Q: Which surface does this nanobody cover on its target, a DUF3562 domain-containing protein from Micrococcales?

Target: MNPQEEDRAVAKVIDRLAEKFPESPRVRIEQAVHEQQEALAGNPVRDYVPVLIEHAAKDRLRSLASS

Starting binder: QVQLVESGGGLVQAGGSLRLSCAASGYTDSIYYMGWFRQAPGKEREGVAAMLLMLDEPLYADSVKGRFTISRDKGKNTVYLQMDSLKPEDTATYYCAALYLNRYYLLYLQWGQGTQVTVSS

Structure prediction before any mutation:
Amino acid sequence: MNPQEEDRAVAKVIDRLAEKFPESPRVRIEQAVHEQQEALAGNPVRDYVPVLIEHAAKDRLRSLASS
Amino acid sequence: QVQLVESGGGLVQAGGSLRLSCAASGYTDSIYYMGWFRQAPGKEREGVAAMLLMLDEPLYADSVKGRFTISRDKGKNTVYLQMDSLKPEDTATYYCAALYLNRYYLLYLQWGQGTQVTVSS
């Protein structure tokens, strides 16, 4: 997966999470997703980066909702 | 924190085999994948193989497909890398890595200490 394909897949992650967390501002969802993507910078296993980001960002957003 | 202990490196002739192991301990409920990276002198660290624990799915670099096999021990946080048909270009320090969600809900890549693999011609 090249960087442009990864960026498009990450954008779809943001859209899906915005649907799952409608009370969260989109900017918060974007921040949570981009924080996880940045944490994976340099990870050579790129094909599953969007799946990993979605799971981690979802867990992060869920923890914020329950506090 | 996740702690990683890898073993199984050594010196082997070209065409030979080695098996690496890596055991994770500590709070391991949040591990998303475990895998192996390698670094030869003067080169950047590169991914070799990983097991996506949440999908139970192996991933391989193109350079090792068909020669290396990653597996896991169900019920334990341990992964194995079976390395067959070794070539001199496989010579590197091999690092176990675990990707987990830390207590701040950020992905963190934990590294092992590394084990040397040397393949002679």

A: It covers a mostly helical face. The target's Leu40, Leu52 and Ala56 form a hydrophobic patch, with Gln36 and Asp59 offering hydrogen bonds and Tyr48 an aromatic ring. Numbering runs sequentially along each chain, without an antibody scheme. All structures and outcomes here are computed predictions, untested by experiment. Each design is compared with the template, the best binder so far.

Q: Is Y100F an upgrade on the starting binder?

A: No, it is predicted to be more of a sidegrade. Neither tyrosine nor phenylalanine at this CDR3 position keeps steady contact with the target, which may be why the hydroxyl matters little. The template stays.

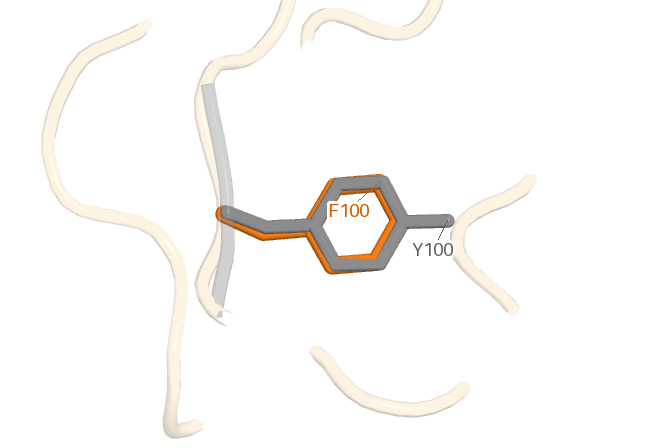
Y100F is shown with the old side chain gray and the new one orange; target residues, otherwise blue, are too distant to appear. Each close-up shows one of several predicted models, with close polar atoms joined by dashes; the discussion ignores those that don't recur across predictions.

Q: Is E57L+Y105N+L107V predicted to improve, impair or maintain binding?

A: It is predicted to impair binding, and no reliable bound structure emerges. The binder loses the Glu57 carboxylate, at a position that hydrogen-bonds to target Tyr48. In CDR3, Tyr105 and Leu107 both shrink, potentially uncovering target Arg60 and the hydrophobic patch. Their separate effects are unknown.

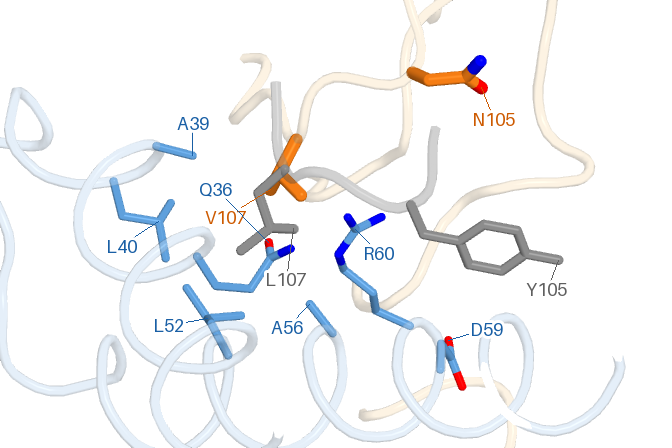
L107V+Y105N is shown with target Gln36, Leu40, Leu52 and Arg60.

Q: Could L99Y+L101Y+Y105G boost predicted affinity?

A: No, it is expected to reduce binding. Binder Leu99 rests against target Leu40 and Leu52, and binder Leu101 against target Ala56 and Asp59. Tyrosines may crowd those sites while glycine removes the ring at 105, but the new arrangement is too uncertain to tell.

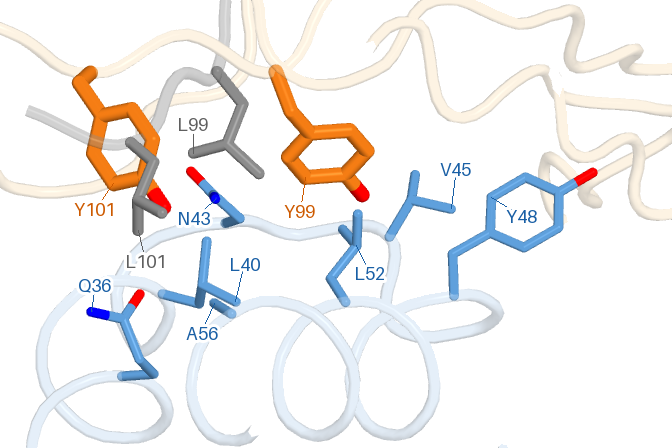
L99Y+L101Y is shown with target Leu40, Leu52 and Ala56.

Q: Would you expect L52I+Y105W+L106F to help the binder engage?

A: No, it is expected to hinder engagement. The template's Leu52 meets target Tyr48, its Tyr105 lies along target Asp59, Arg60 and Ser63, and its Leu106 meets target Glu35. The replacements stay hydrophobic but change shape, and the model cannot place this design reliably.

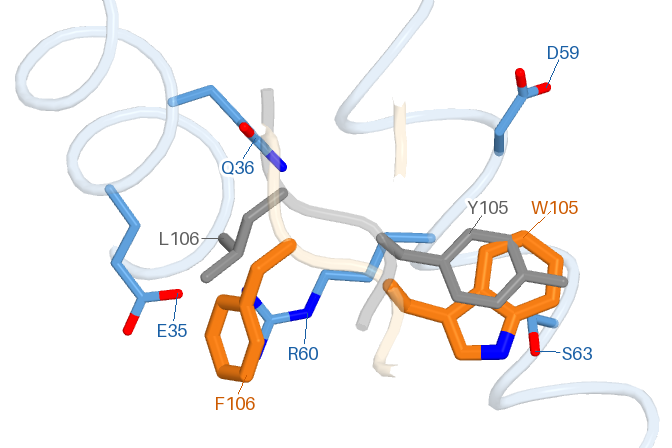
Y105W+L106F is shown with target Glu35, Asp59, Arg60 and Ser63.

Q: With L52K+L101G+Y104Q, would the binder be expected to hold on more firmly?

A: No, less firmly in the prediction, with its placement unresolved. Lysine brings charge to a position beside target Tyr48, glycine removes the side chain covering target Ala56, and glutamine replaces a tyrosine that only grazes target Arg60. Any of these could contribute.

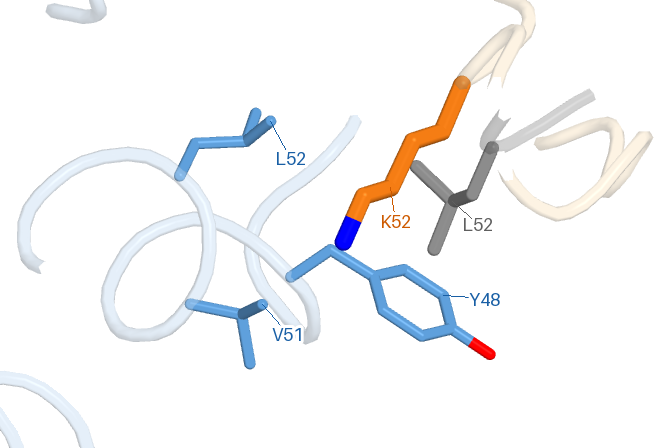
L52K is shown with target Tyr48, Val51 and Leu52.

Q: Is L106F alone an upgrade?

A: No, a predicted downgrade, without a dependable picture of the complex. Binder Leu106 lies against target Glu35, where a larger, rigid ring may fit poorly. This replacement could account for the loss with L52I+Y105W+L106F, though that does not clear the other two.

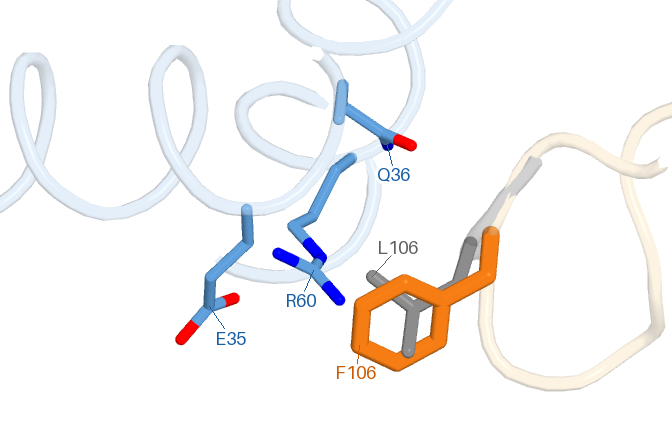
L106F is shown with target Glu35, Gln36 and Arg60.

Q: What is your prediction for L55I+L59F+L99V: improved, impaired or maintained binding?

A: Binding is predicted to improve, and this becomes the template. In CDR2, Phe59 keeps leucine's contact with target Tyr48, now pairing aromatic rings, while Ile55 brushes target His55 instead of Tyr48. The smaller Val99 retains target Leu52 but gives up packing against Leu40.

Elsewhere, binder Leu109 gains target Asn43 and binder Trp111 gains target Pro44, while binder Met54 loses target Leu52. The binder may settle closer to the target's loop, but no single replacement can take credit.

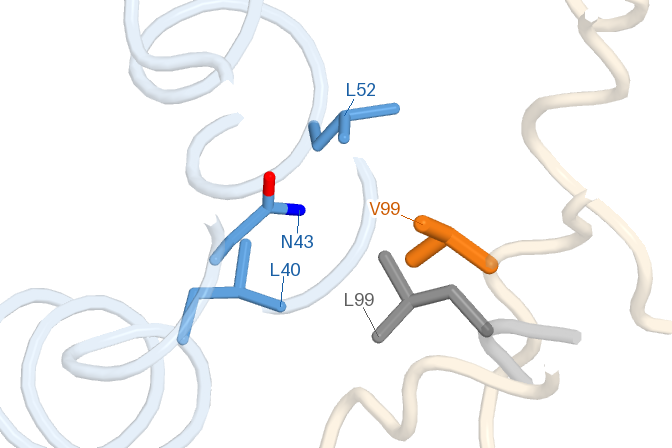
L99V is shown with target Leu40, Asn43 and Leu52.

Q: Could M54R+F59L+V99F strengthen the modelled binding?

A: No, it is predicted to weaken binding greatly. Arginine puts charge where binder Met54 meets target His55, position 59 loses its ring beside target Tyr48, and position 99 grows bulky beside target Leu52. With no trustworthy bound structure, crowding is only one possible cause.

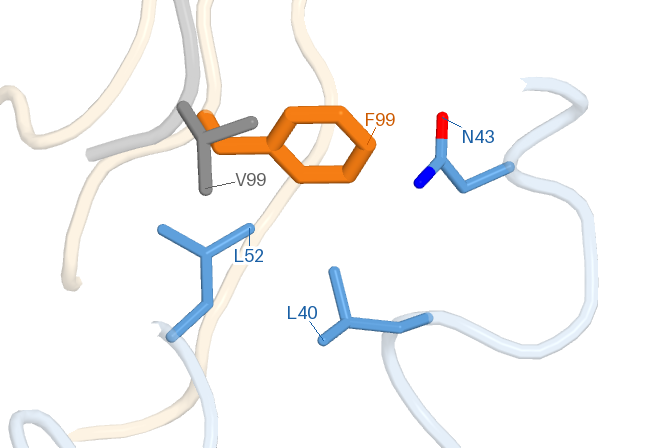
V99F is shown with target Leu40, Asn43 and Leu52.

Q: Should L101W help the binder engage?

A: No, it is expected to hinder engagement severely. Binder Leu101 sits against target Ala56, whose tiny side chain lets it approach the helix closely. Tryptophan is plausibly too large there, although its own contacts cannot be assigned.

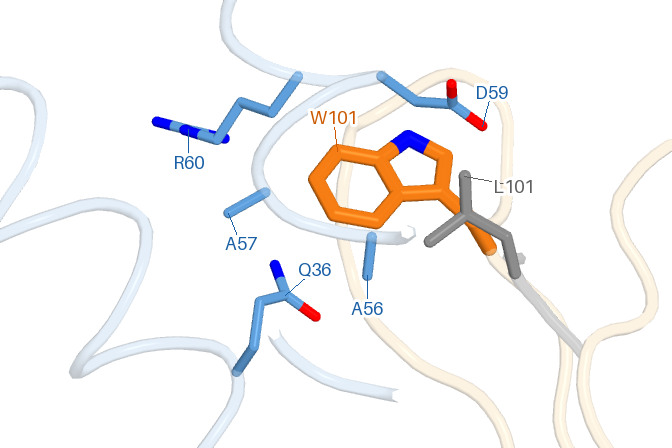
L101W is shown with target Gln36, Ala56, Asp59 and Arg60.

Q: Would V99T be expected to give a firmer hold?

A: No, the predicted hold is weaker, and the binding position becomes uncertain. Threonine is close to valine in size but swaps a methyl for a hydroxyl. Since binder Val99 touches target Leu52, this suggests the site needs nonpolar character.

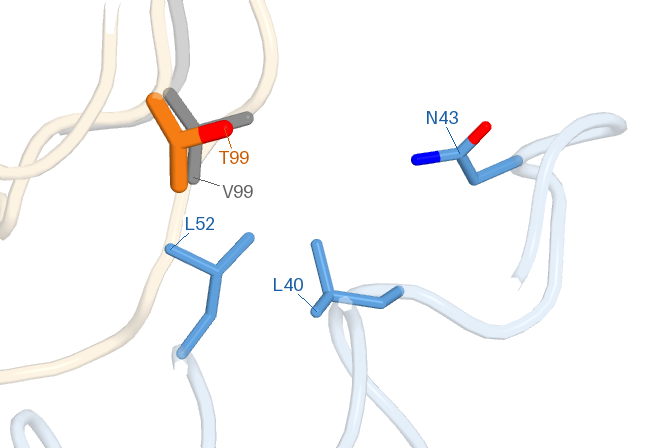
V99T is shown with target Leu40, Asn43 and Leu52.

Q: Is Y32G+Y33F+L109P an upgrade?

A: No, a large predicted downgrade, with no clear bound arrangement. In CDR1, Tyr32 covers target His55 and Ala56 and hydrogen-bonds to Asp59, while binder Tyr33 only skims target Tyr48 and Leu52. Glycine strips away the ring at 32, and proline may distort CDR3 where Leu109 meets target Asn43. The effects cannot be separated.

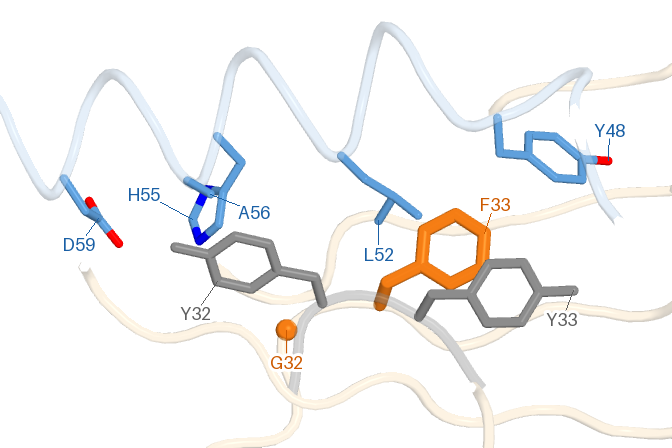
Y32G+Y33F is shown with target Tyr48, His55, Ala56 and Asp59.

Q: Is F59M+V99F+L106K expected to improve, impair or maintain binding?

A: It is expected to impair binding. The binder loses a ring beside target Tyr48 and again gains bulk beside target Leu52. Lysine at 106 could in principle pair with target Glu35, but the modelled complex is too uncertain to support a salt bridge.

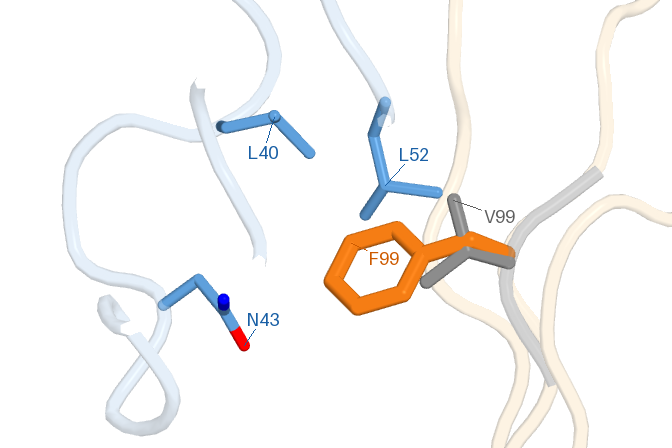
V99F is shown beside target Leu40, Asn43 and Leu52.

Q: Could Y105S+L107W+L109S boost the computed affinity?

A: No, it is predicted to reduce binding sharply, and the new contacts remain unknown. Binder Leu107 nestles among target Gln36, Leu40, Leu52 and Ala56, where tryptophan may not fit. The serines also offer less surface toward target Arg60 and Asn43.

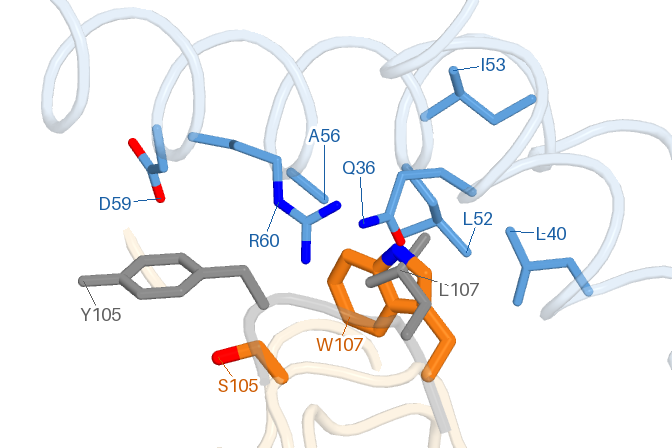
L107W+Y105S is shown with target Gln36, Leu40, Leu52 and Arg60.

Q: Would you expect Y105G alone to help?

A: No, it should hinder engagement, according to the model. Glycine keeps the backbone hydrogen bond to target Gln36 but loses tyrosine's packing along target Asp59, Arg60 and Ser63. A new contact between binder Ala50 and target Tyr48 does not compensate. The ring appears to matter, though glycine's flexibility may also carry a cost.

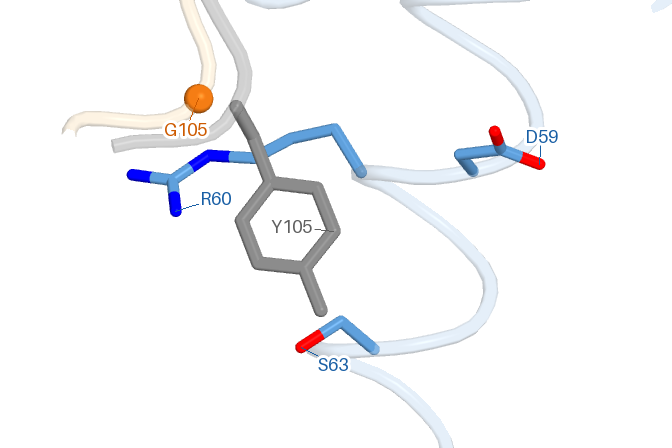
Y105G is shown with target Asp59, Arg60 and Ser63.

Q: With M34I, would the modelled binder hold on more firmly?

A: Yes, more firmly in the prediction, so this is the new template. Neither residue at this CDR1 position steadily touches the target. However, binder Ala50 gains target Tyr48 and binder Met54 regains target Leu52. The effect seems indirect, perhaps through packing within the nanobody.

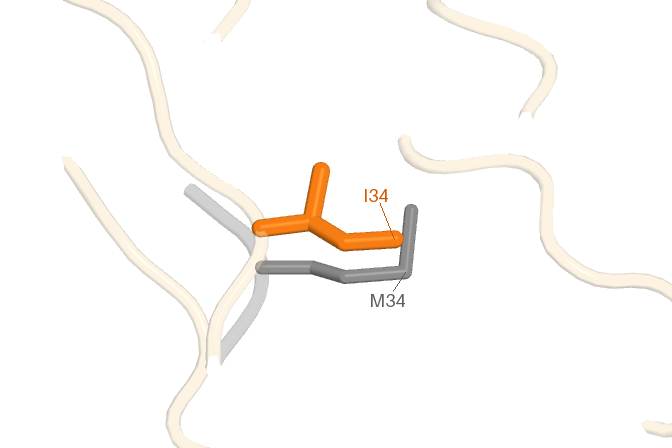
M34I is shown with no target residue near enough to draw.

Q: Is I55L an upgrade?

A: No, a predicted downgrade, so Ile55 stays. That isoleucine has no lasting target contact, and the restored leucine merely grazes target Val51. The contacts do not explain the loss.

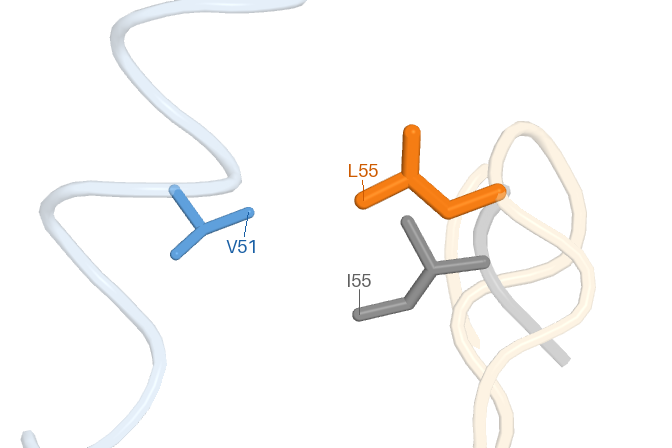
I55L is shown with target Val51.

Q: Is F59P+V99Y+L101R predicted to improve, impair or maintain binding?

A: It is predicted to impair binding greatly, and the binder cannot be placed with confidence. Proline removes an aromatic ring facing target Tyr48 and constrains the backbone. Tyrosine adds bulk near target Leu40 and Leu52, and arginine brings a long, charged side chain toward target Ala56. Each is a plausible mismatch.

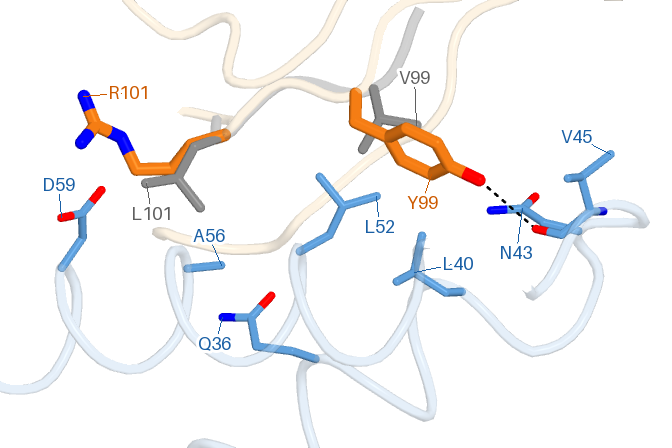
V99Y+L101R is shown with target Leu40, Leu52, Ala56 and Asp59.

Q: Could Y33F+I55L+Y100F boost predicted affinity?

A: Yes, it is expected to boost binding greatly, and it becomes the template. Binder Phe33 keeps tyrosine's contact with target Tyr48, binder Leu55 lightly touches target Val51 and His55, and binder Phe100 has no steady partner. The binder's Leu52, Leu107 and Leu109 gain target Val51, Ile53 and Val45, respectively, extending the hydrophobic contact.

Shedding the hydroxyl at 33 may permit a closer fit, but Y33F is never seen alone. Since I55L alone hurts and Y100F is neutral in the starting binder, the replacements may depend on one another.

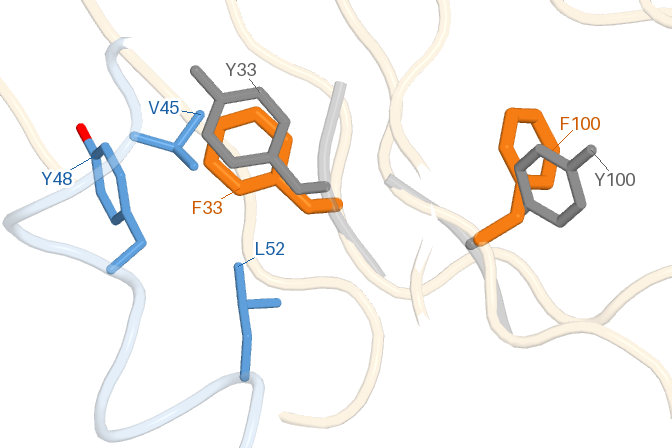
Y33F+Y100F is shown with target Val45, Tyr48 and Leu52.

Q: Would you expect Y32L+Y104L+L107I to help engagement?

A: No, it is expected to hinder it badly. Binder Leu32 keeps target His55 but loses Leu52, Ala56 and the hydrogen bond to Asp59. Binder Ile107 retains target Gln36 and Leu40 but loses Leu52, Ile53 and Ala56, suggesting that where the side chain branches matters. Framework Phe37 also loses target Pro44. A new backbone hydrogen bond from binder Leu104 to target Arg60 does not offset all this.

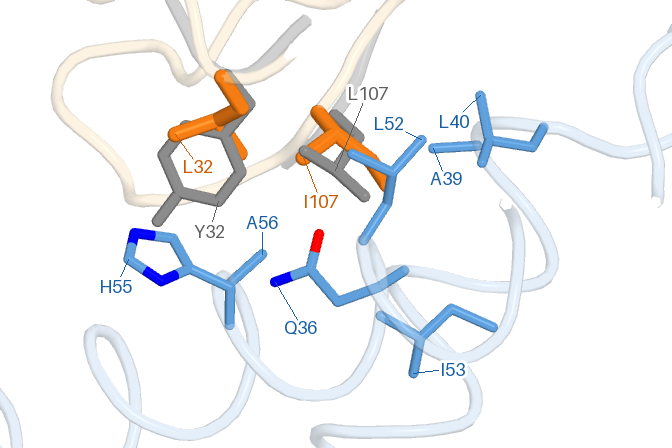
L107I+Y32L is shown with target Gln36, Leu40, Leu52, Ile53, His55 and Ala56.

Q: Which design is best overall?

A: The template produced by Y33F+I55L+Y100F, which has a confidently modelled interface and is predicted to bind far better than the start. With position 55 back to leucine, its net replacements are Y33F+M34I+L59F+L99V+Y100F.

Final binder: QVQLVESGGGLVQAGGSLRLSCAASGYTDSIYFIGWFRQAPGKEREGVAAMLLMLDEPFYADSVKGRFTISRDKGKNTVYLQMDSLKPEDTATYYCAAVFLNRYYLLYLQWGQGTQVTVSS

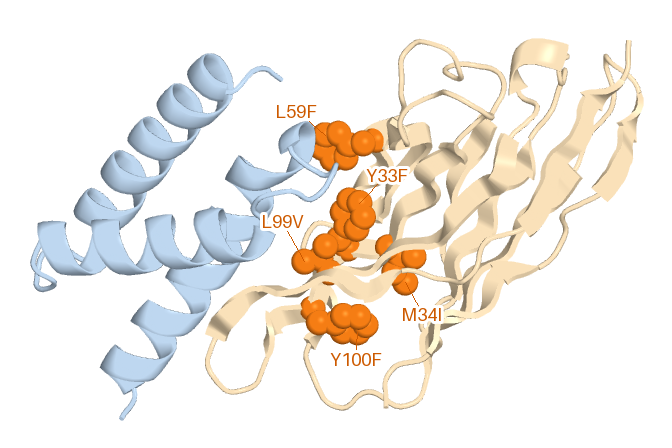
The whole final complex is shown with the target pale blue, the binder pale orange and side chains that differ from the start as orange spheres.

Q: What does this target want from a binder?

A: The predictions favor closely fitting aliphatic side chains on the hydrophobic patch: binder Leu107 at its center, a small, nonpolar Val99 against target Leu52, and Leu101 against target Ala56. Around these they favor aromatics, with binder Tyr32 hydrogen-bonding to target Asp59, binder Tyr105 lying along target Asp59, Arg60 and Ser63, and binder Phe33 and Phe59 meeting target Tyr48. The binder's backbone at 105 and 107 hydrogen-bonds to target Gln36, while its Phe37, Leu109 and Trp111 cover the target's loop. Away from the interface, isoleucine is preferred to methionine at binder position 34.

Single replacements argue against tryptophan at binder position 101, phenylalanine at 106, threonine at 99 and glycine at 105. Combined ones suggest, less certainly, avoiding rings at 99, changes to the shape of Leu107 and the loss of Tyr32. Overall, the predictions favor matching the shape of this surface over adding hydrophobic bulk.